Student: The target is a ubiquitin-like domain-containing protein from Pichiaceae: MVEITIRSLTGRSIPVEIDLQQRVSDLKEVVEVKEGIPPAQQRFLFTGRQLDDDKTLAECGVANGSDLHLVLSLRGGML

The starting design is an 86-residue minibinder: GPRYRIEYATIRAPLSDDDPEEREFTIPVLRDENTGPDELVDAELEYGEKVFAFPMLYSDFEKIRSGDPDAKRILRRYIRRIEANQ

Predicted complex (target, then binder):
Amino acid sequence: MVEITIRSLTGRSIPVEIDLQQRVSDLKEVVEVKEGIPPAQQRFLFTGRQLDDDKTLAECGVANGSDLHLVLSLRGGML
Amino acid sequence: GPRYRIEYATIRAPLSDDDPEEREFTIPVLRDENTGPDELVDAELEYGEKVFAFPMLYSDFEKIRSGDPDAKRILRRYIRRIEANQ
């Protein structure tokens, strides 16, 4: 388990503990529980790139102490 | 995939049609580095106790950021859409 920080565009910060072997889709479920945001509306950005649901956080290069941006988008939720 | 940037616009405007008191709004948008003025960007806005996400034309965002004479009217149009979707 590591701790990462989820930052909104408005600058709010949400600390999340997660296993880096979990997938981005699993992170979206954790955030749904914490914030009530459906996974289909969540987009995660790390190092300026959008993270793919099927990749593990480790595959995305996420590590302990990483900052991820959470962007809410109905356009991304249509899938 | 594409690289993204966060851009900000700050404006003073009324929150609602019924309240002339102006508030400061800071409107972040997420922009693809290749986004043109006729394309949509992902914007967020605090309204009441919640944060709302919505698409915004990049040209509309630029007008708000630059203080265009239409900036308050443009912002009010997006806020009305938020109000209508509640």
């Amino acid at each position: 388990m590591v701790e990462i920080t989820i930052r909104s565009l408005t600058g709010r910060s949400i600390p999340v503990e997660i296993d880096l072997q979990q997938r981005v889709s699993d992170l979206k479920e954790v955030v749904e529980v914490k914030e009530g945001i459906p996974p289909a509306q969540q987009r995660f950005l790390f190092t300026g790139r959008q993270l793919d649901d099927d990749k593990t956080l480790a595959e995305c290069g996420v590590a302990n102490g990483s900052d991820l941006h959470l962007v809410l988008s109905l356009r991304g939720g249509m899938l | 995939g594409p690289r993204y940037r966060i851009e900000y616009a700050t404006i003073r405007a009324p929150l609602s049609d019924d309240d002339p008191e102006e508030r400061e709004f800071t409107i972040p948008v997420l922009r693809d580095e290749n986004t043109g003025p006729d394309e949509l960007v992902d914007a967020e806005l605090e309204y009441g106790e919640k944060v709302f996400a919505f698409p915004m034309l990049y040209s509309d965002f630029e007008k708000i950021r630059s203080g265009d004479p239409d900036a308050k009217r443009i912002l009010r149009r997006y806020i009305r859409r938020i109000e209508a979707n509640q």

Which part of the target is involved?

Tutor: The site centres on its strands and adjoining loops. Target residues L9, L45, V71 and L72 offer hydrophobic surface, with the positive R12, R43 and R49 and the polar T10 and H69 among them. All structures and binding effects here are model predictions, not experimental findings.

Student: Each trial edits the binder and is compared with the parent, the best design so far. What does Y8I/P28R do, in the first and second strands?

Tutor: The starting design has no reliable placement on the target, so I can't say what Y8 or P28 touches. By the model, the edited binder is less likely to bind. Its position is also uncertain, so no contact explains the drop.

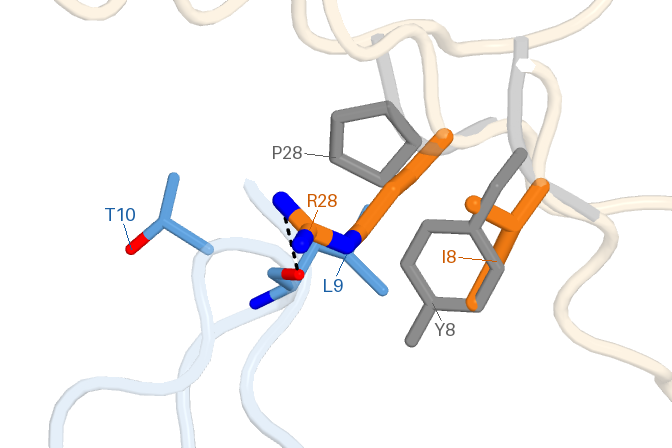
Y8I/P28R with target L9 and T10, showing old side chains in gray, new ones in orange and target residues in blue. Here and below, any dashes link polar atoms that lie close in one sampled model; only those that persist from model to model count as bonds in the text.

Student: What about R3E/L30K?

Tutor: R3 is in the opening loop and L30 in the second strand, neither with known partners. The model makes binding less likely. No dependable pose emerges, and the charge reversal can't be separated from the loss of leucine.

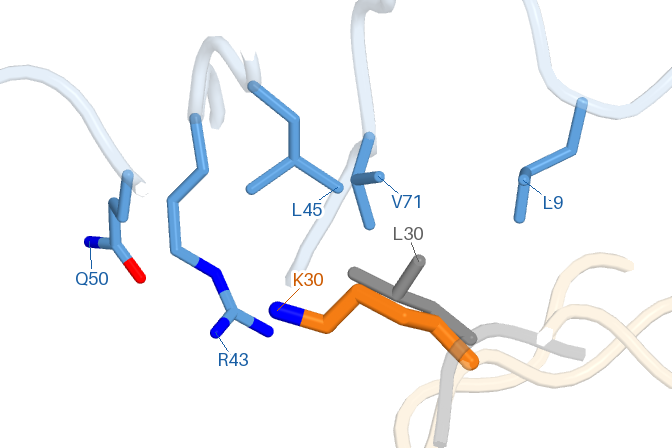
L30K with target L9, R43, L45, Q50 and V71.

Student: And R3E/L30N, at the same positions?

Tutor: This is also predicted to be less likely to bind, and its placement stays unresolved. Both pairs share R3E and put a polar residue at 30, so either feature could be responsible.

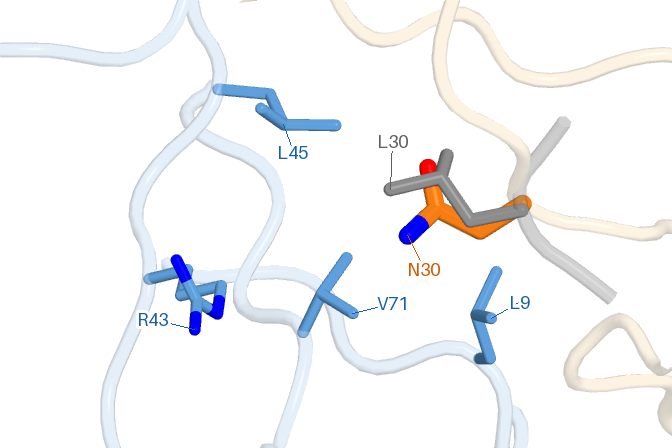
L30N with target L9, R43, L45 and V71.

Student: How does P28A/E44K fare?

Tutor: E44 lies in the third strand and, like P28, has no assignable contacts. The modelled chance of binding falls. The pair removes a proline ring and reverses a charge, but without a trustworthy complex I can't say which matters.

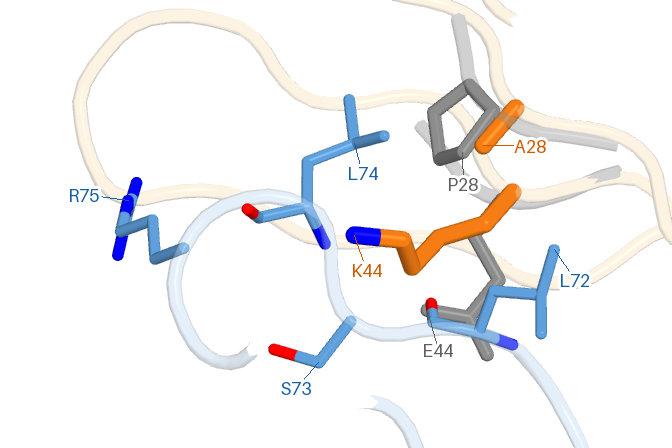
P28A/E44K with target L72, S73, L74 and R75, the old binder laid onto the new pose.

Student: What happens with Y4L/P28M?

Tutor: These replace a first-strand tyrosine and the same proline, whose partners are unknown. Binding becomes less likely in the model. Two hydrophobic replacements bring no clear docking position, leaving the cause open.

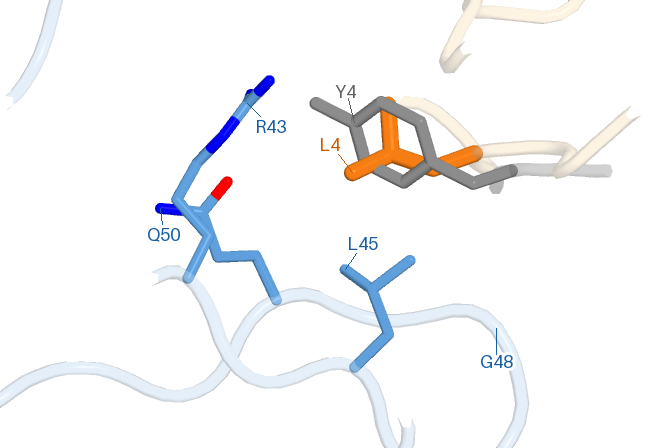
Y4L with target R43, L45, G48 and Q50.

Student: And R3K/E44L?

Tutor: One edit keeps the positive charge at 3, and the other trades the acid at 44 for a hydrophobic side chain. The model rates this less likely to bind. There are no reliable contacts before or after to say why.

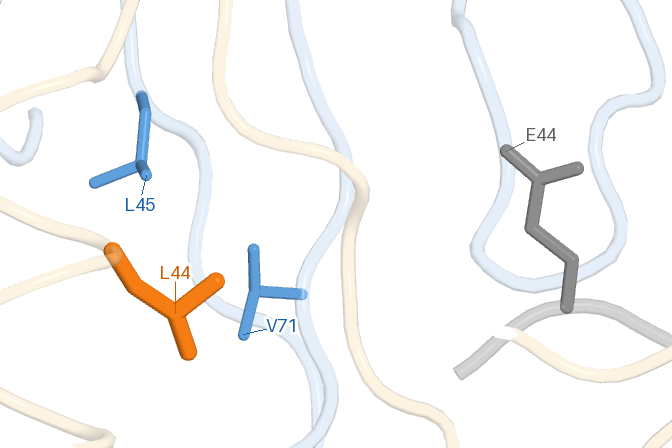
E44L with target L45 and V71, the old binder laid onto the new pose.

Student: What does E44Y/A53V do?

Tutor: A53 is in the fourth strand, and neither old residue has established contacts. The predicted likelihood of binding is about the same. The complex remains ill-defined, and the starting design stays the parent.

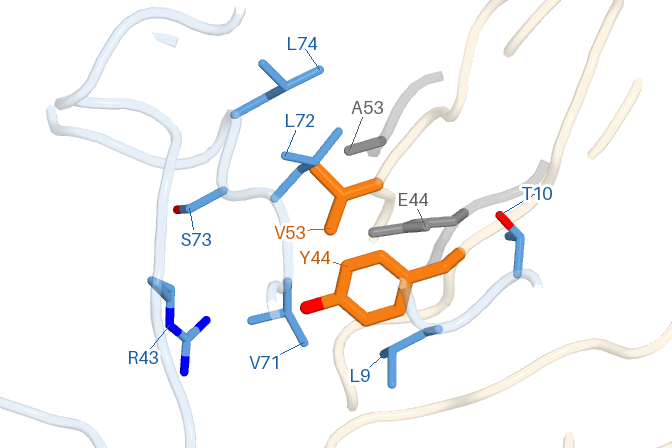
E44Y/A53V with target L9, T10, R43, V71, L72 and L74.

Student: How about L30R alone?

Tutor: With L30's partners still unknown, this swaps a hydrocarbon side chain for a long, charged one. It is less likely to bind, by the model. The pose is uncertain, but a lone edit does suggest that leucine suits this position better than arginine.

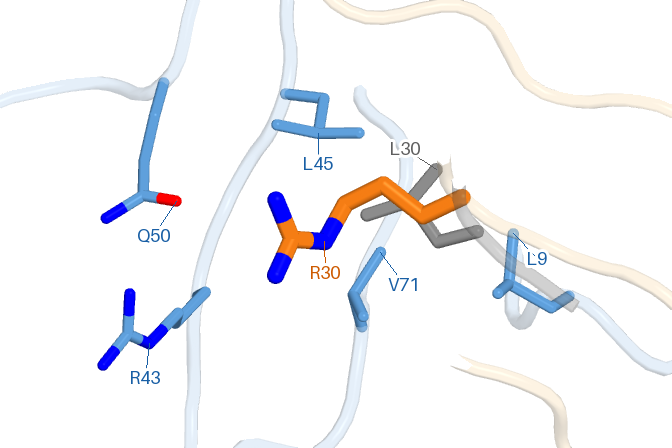
L30R with target L9, R43, L45, Q50 and V71.

Student: What about D42M/E44T?

Tutor: That removes two third-strand acids with no defined partners. Predicted binding becomes less likely, again without a settled pose. Negative charge might be useful beside the target's arginines, but that is only a guess here.

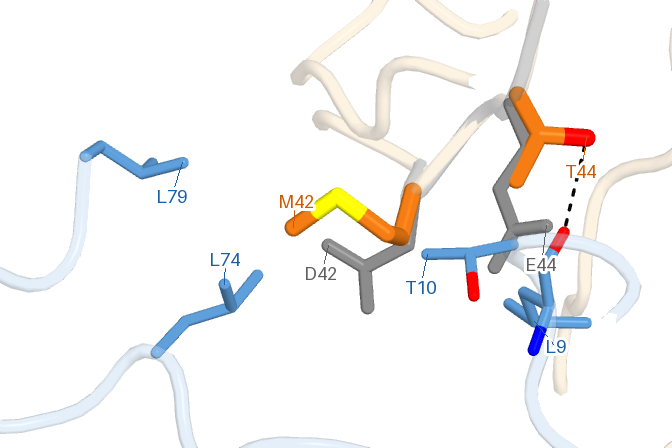
D42M/E44T with target L9, T10, L74 and L79, the old binder laid onto the new pose.

Student: And A53V by itself?

Tutor: It adds a branch to an alanine whose contacts are unknown. The model finds this binder less likely to bind and can't place it reliably. E44Y may have offset the cost earlier, though that comparison rests on uncertain structures.

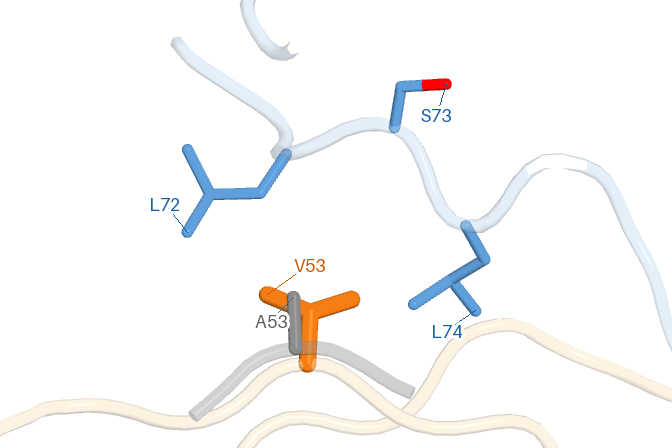
A53V with target L72, S73 and L74.

Student: What does A53I do?

Tutor: Isoleucine adds another carbon at that same position. This too is less likely to bind, by the model, with no firm pose. The two single edits hint that position 53 prefers a small side chain.

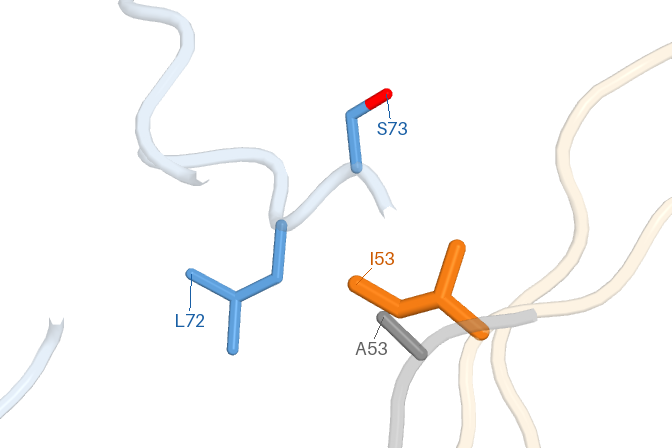
A53I with target L72 and S73.

Student: How does L30M/E44A fare?

Tutor: It keeps 30 hydrophobic and trims the acid at 44, both still without known contacts. The computed likelihood of binding drops. An unresolved complex gives no way to apportion that between the edits.

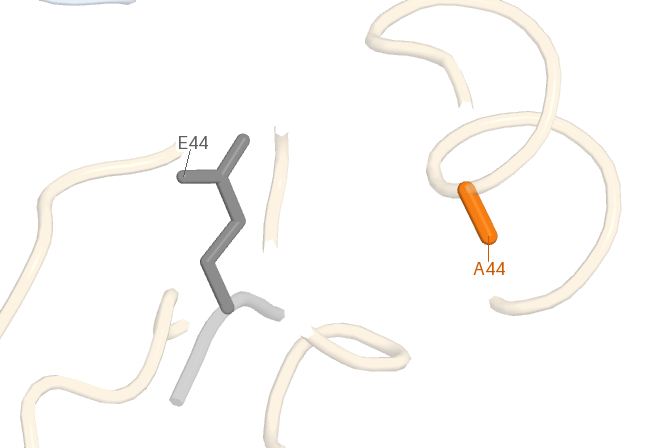
E44A, with the old binder laid onto the new pose and no target residue close enough to draw.

Student: What about P28G/P55R?

Tutor: These replace prolines in the second and fourth strands, neither with assignable contacts. By the model, the result is far more likely to bind, and it becomes the parent. Now there is a defined pose: binder G28 grazes target L9 and T10, while R55 rests against target L79.

Student: Why might that be?

Tutor: Proline lacks a backbone NH and fits strands poorly, so replacing it may let the sheet adjust. Yet arginine, alanine and methionine at 28 all appear in losing pairs. Glycine may leave needed room, or P55R may supply the benefit; neither edit is tested alone.

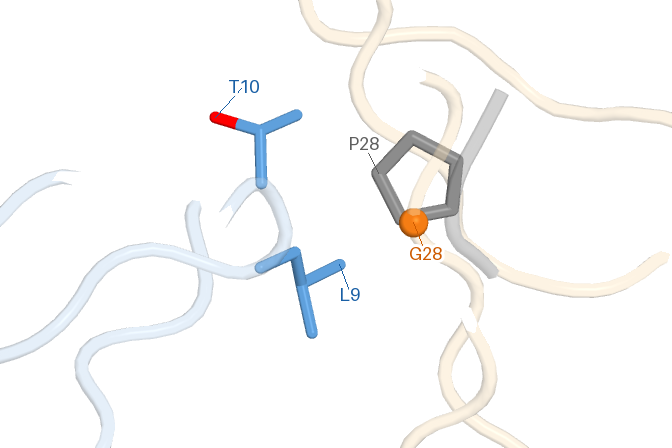
P28G with target L9 and T10.

Student: What does L30H do to this parent?

Tutor: Binder L30 nestles against target L9, L45 and V71. With histidine there, the model says binding is far less likely, and the defined pose disappears. A polar, rigid ring probably fits that hydrophobic patch badly. This agrees with the earlier lysine, asparagine and arginine results, while the losing methionine pair offers no evidence that another hydrophobic residue would do.

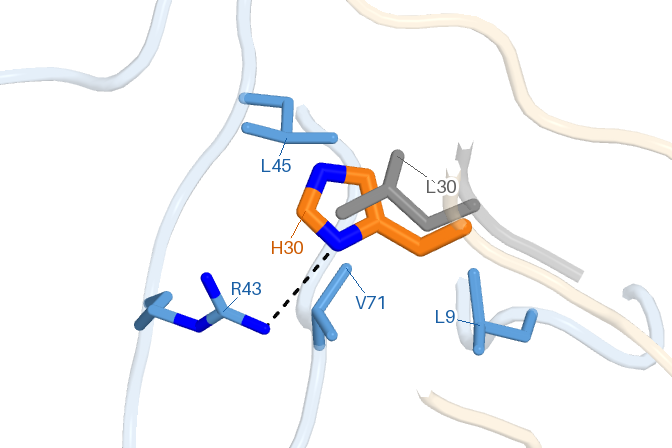
L30H with target L9, R43, L45 and V71.

Student: And V51S?

Tutor: Binder V51, in the fourth strand, leans on target R12. The serine version is more likely to bind, by the model, and is the new parent. S51 has no lasting target contact, but binder Y4 gains a hydrogen bond to target R43, and binder D42 meets target V71. Meanwhile, binder E44 loses its packing and backbone hydrogen bond with target L72, and binder E46 loses its hydrogen bond to target T10. The smaller residue may let the interface reseat, though these mixed changes don't fully explain the gain.

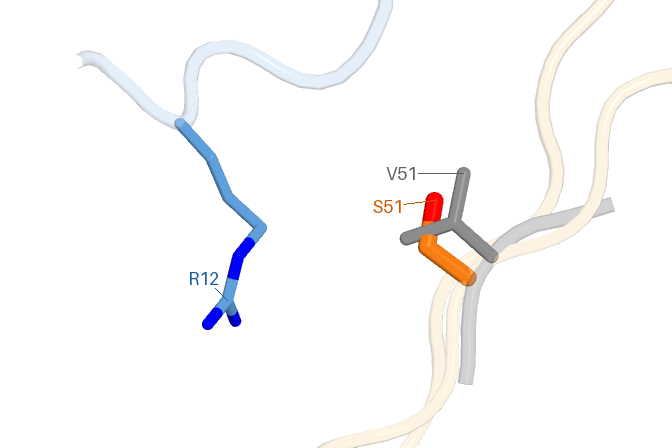
V51S with target R12.

Student: What happens with P2Q/Y4S?

Tutor: Binder P2, in the opening loop, only brushes target G48 and R49. Y4 hydrogen-bonds to target R43, lies against L45 and G48, and makes a backbone-to-backbone hydrogen bond with G48. The pair leaves the binder far less likely to bind in the model. Q2 keeps the light touch, but S4 retains only the backbone bond, and binder G1 loses its backbone hydrogen bond to target R49. Losing tyrosine's ring and reach is the likeliest cause, although P2Q may contribute.

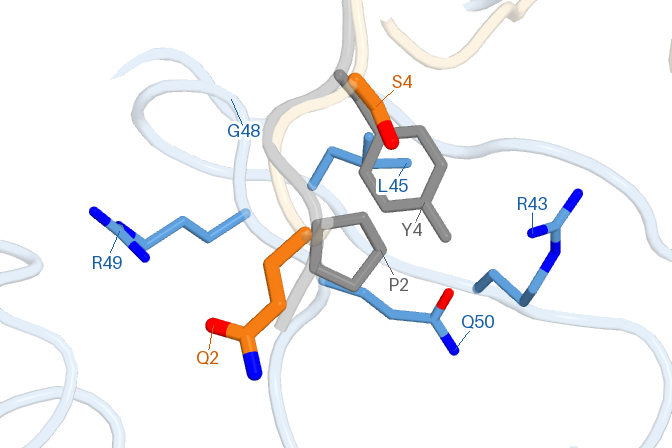
P2Q/Y4S with target R43, L45, G48, R49 and Q50.

Student: How about V29L/A53L?

Tutor: Binder V29, in the second strand, just skims target L9, and A53 sits against target L72. Here the modelled chance of binding falls sharply. L29 still skims L9, L53 reaches both L72 and L74, and binder R55 also picks up target L74. However, binder L30 loses target L9, and binder D42 loses both its salt bridge with target R43 and its contact with V71. Extra bulk may pry the central contacts apart. That fits valine and isoleucine at 53, but V29L could share the blame.

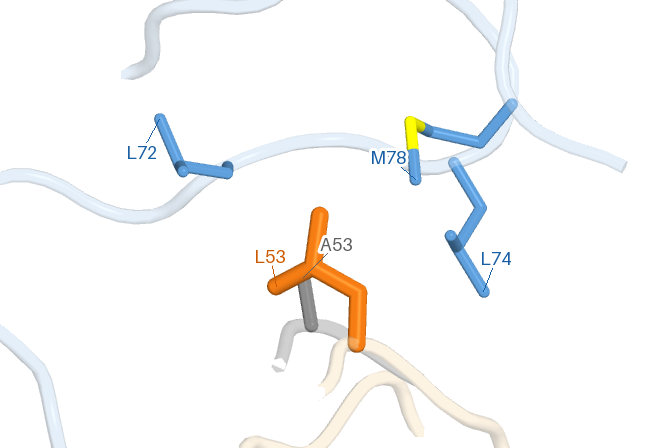
A53L with target L72, L74 and M78.

Student: What does S66R do?

Tutor: Binder S66 is in the first helix and has no persistent target contact. The model sees about the same likelihood of binding, so the parent stays. R66 finds no partner either, probably because it lies away from the interface. Binder D42 loses its contact with target V71, apparently at little cost.

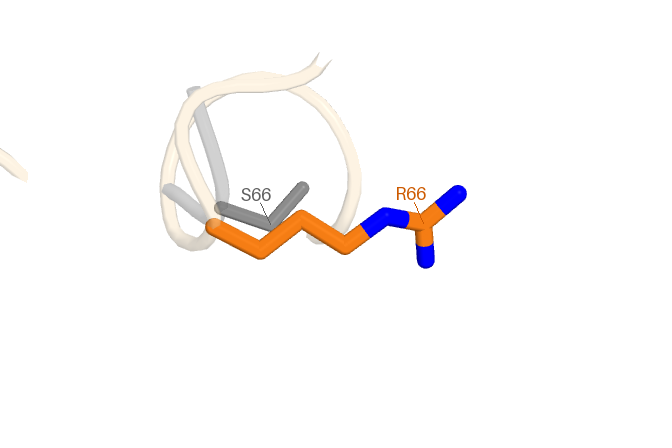
S66R, with no target residue close enough to draw.

Student: And Y8Q/D38S?

Tutor: Neither Y8, in the first strand, nor D38, in a loop, holds a contact with the target. By the model, this binder is more likely to bind, and it becomes the parent. Q8 hydrogen-bonds to the backbone of target L9, while S38 stays out of contact. Binder E46 regains its hydrogen bond to target T10, and binder D42 loses touch with V71. Glutamine's flexible amide plausibly secures the target's L9–T10 loop in a way that tyrosine, or the earlier isoleucine, does not, but D38S can't be ruled out.

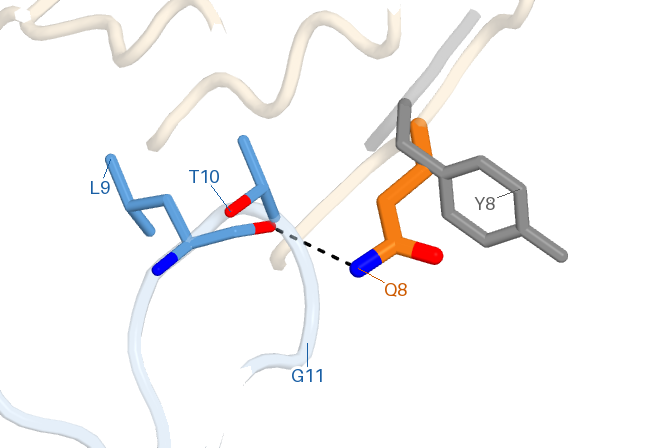
Y8Q with target L9, T10 and G11.

Student: Which design is best overall?

Tutor: It carries Y8Q/P28G/D38S/V51S/P55R: GPRYRIEQATIRAPLSDDDPEEREFTIGVLRDENTGPSELVDAELEYGEKSFAFRMLYSDFEKIRSGDPDAKRILRRYIRRIEANQ

By the model, it is far more likely to bind than the starting design, and its predicted interface is well defined.

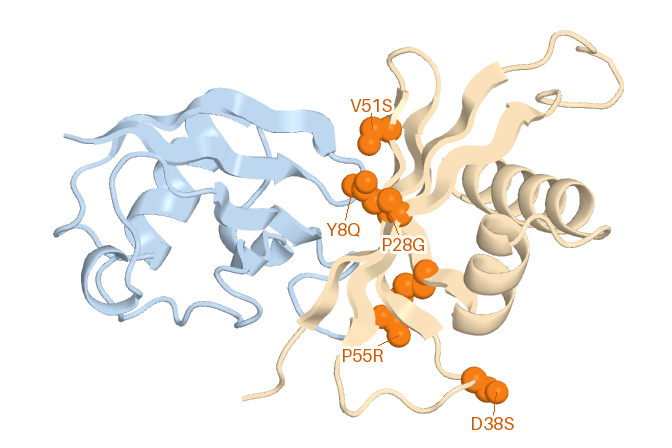
The whole final complex, with the target pale blue, the binder pale orange and side chains that differ from the start as orange spheres.

Student: So what does this target want from a binder?

Tutor: The predictions favor a hydrophobic centre with polar contacts around it. Binder L30 covers target L9, L45 and V71, supported by I6 against L9 and H69 and by E44 against L9. Tyrosine at 4 rests on target L45 and hydrogen-bonds to R43, while its backbone pairs with G48. Acids at binder 42 and 46 form salt bridges with target R43 and R12. Binder Q8 bonds to the target's L9 backbone, and T26 and E46 meet target T10.

The predictions also favor small residues at binder 51 and 53, with A53 against target L72, and the combination of glycine at 28 with arginine at 55, which reaches target L79. They argue against polar or charged residues at 30, shrinking the tyrosine at 4, and added bulk at 53, where extra contacts accompany a lower modelled chance of binding.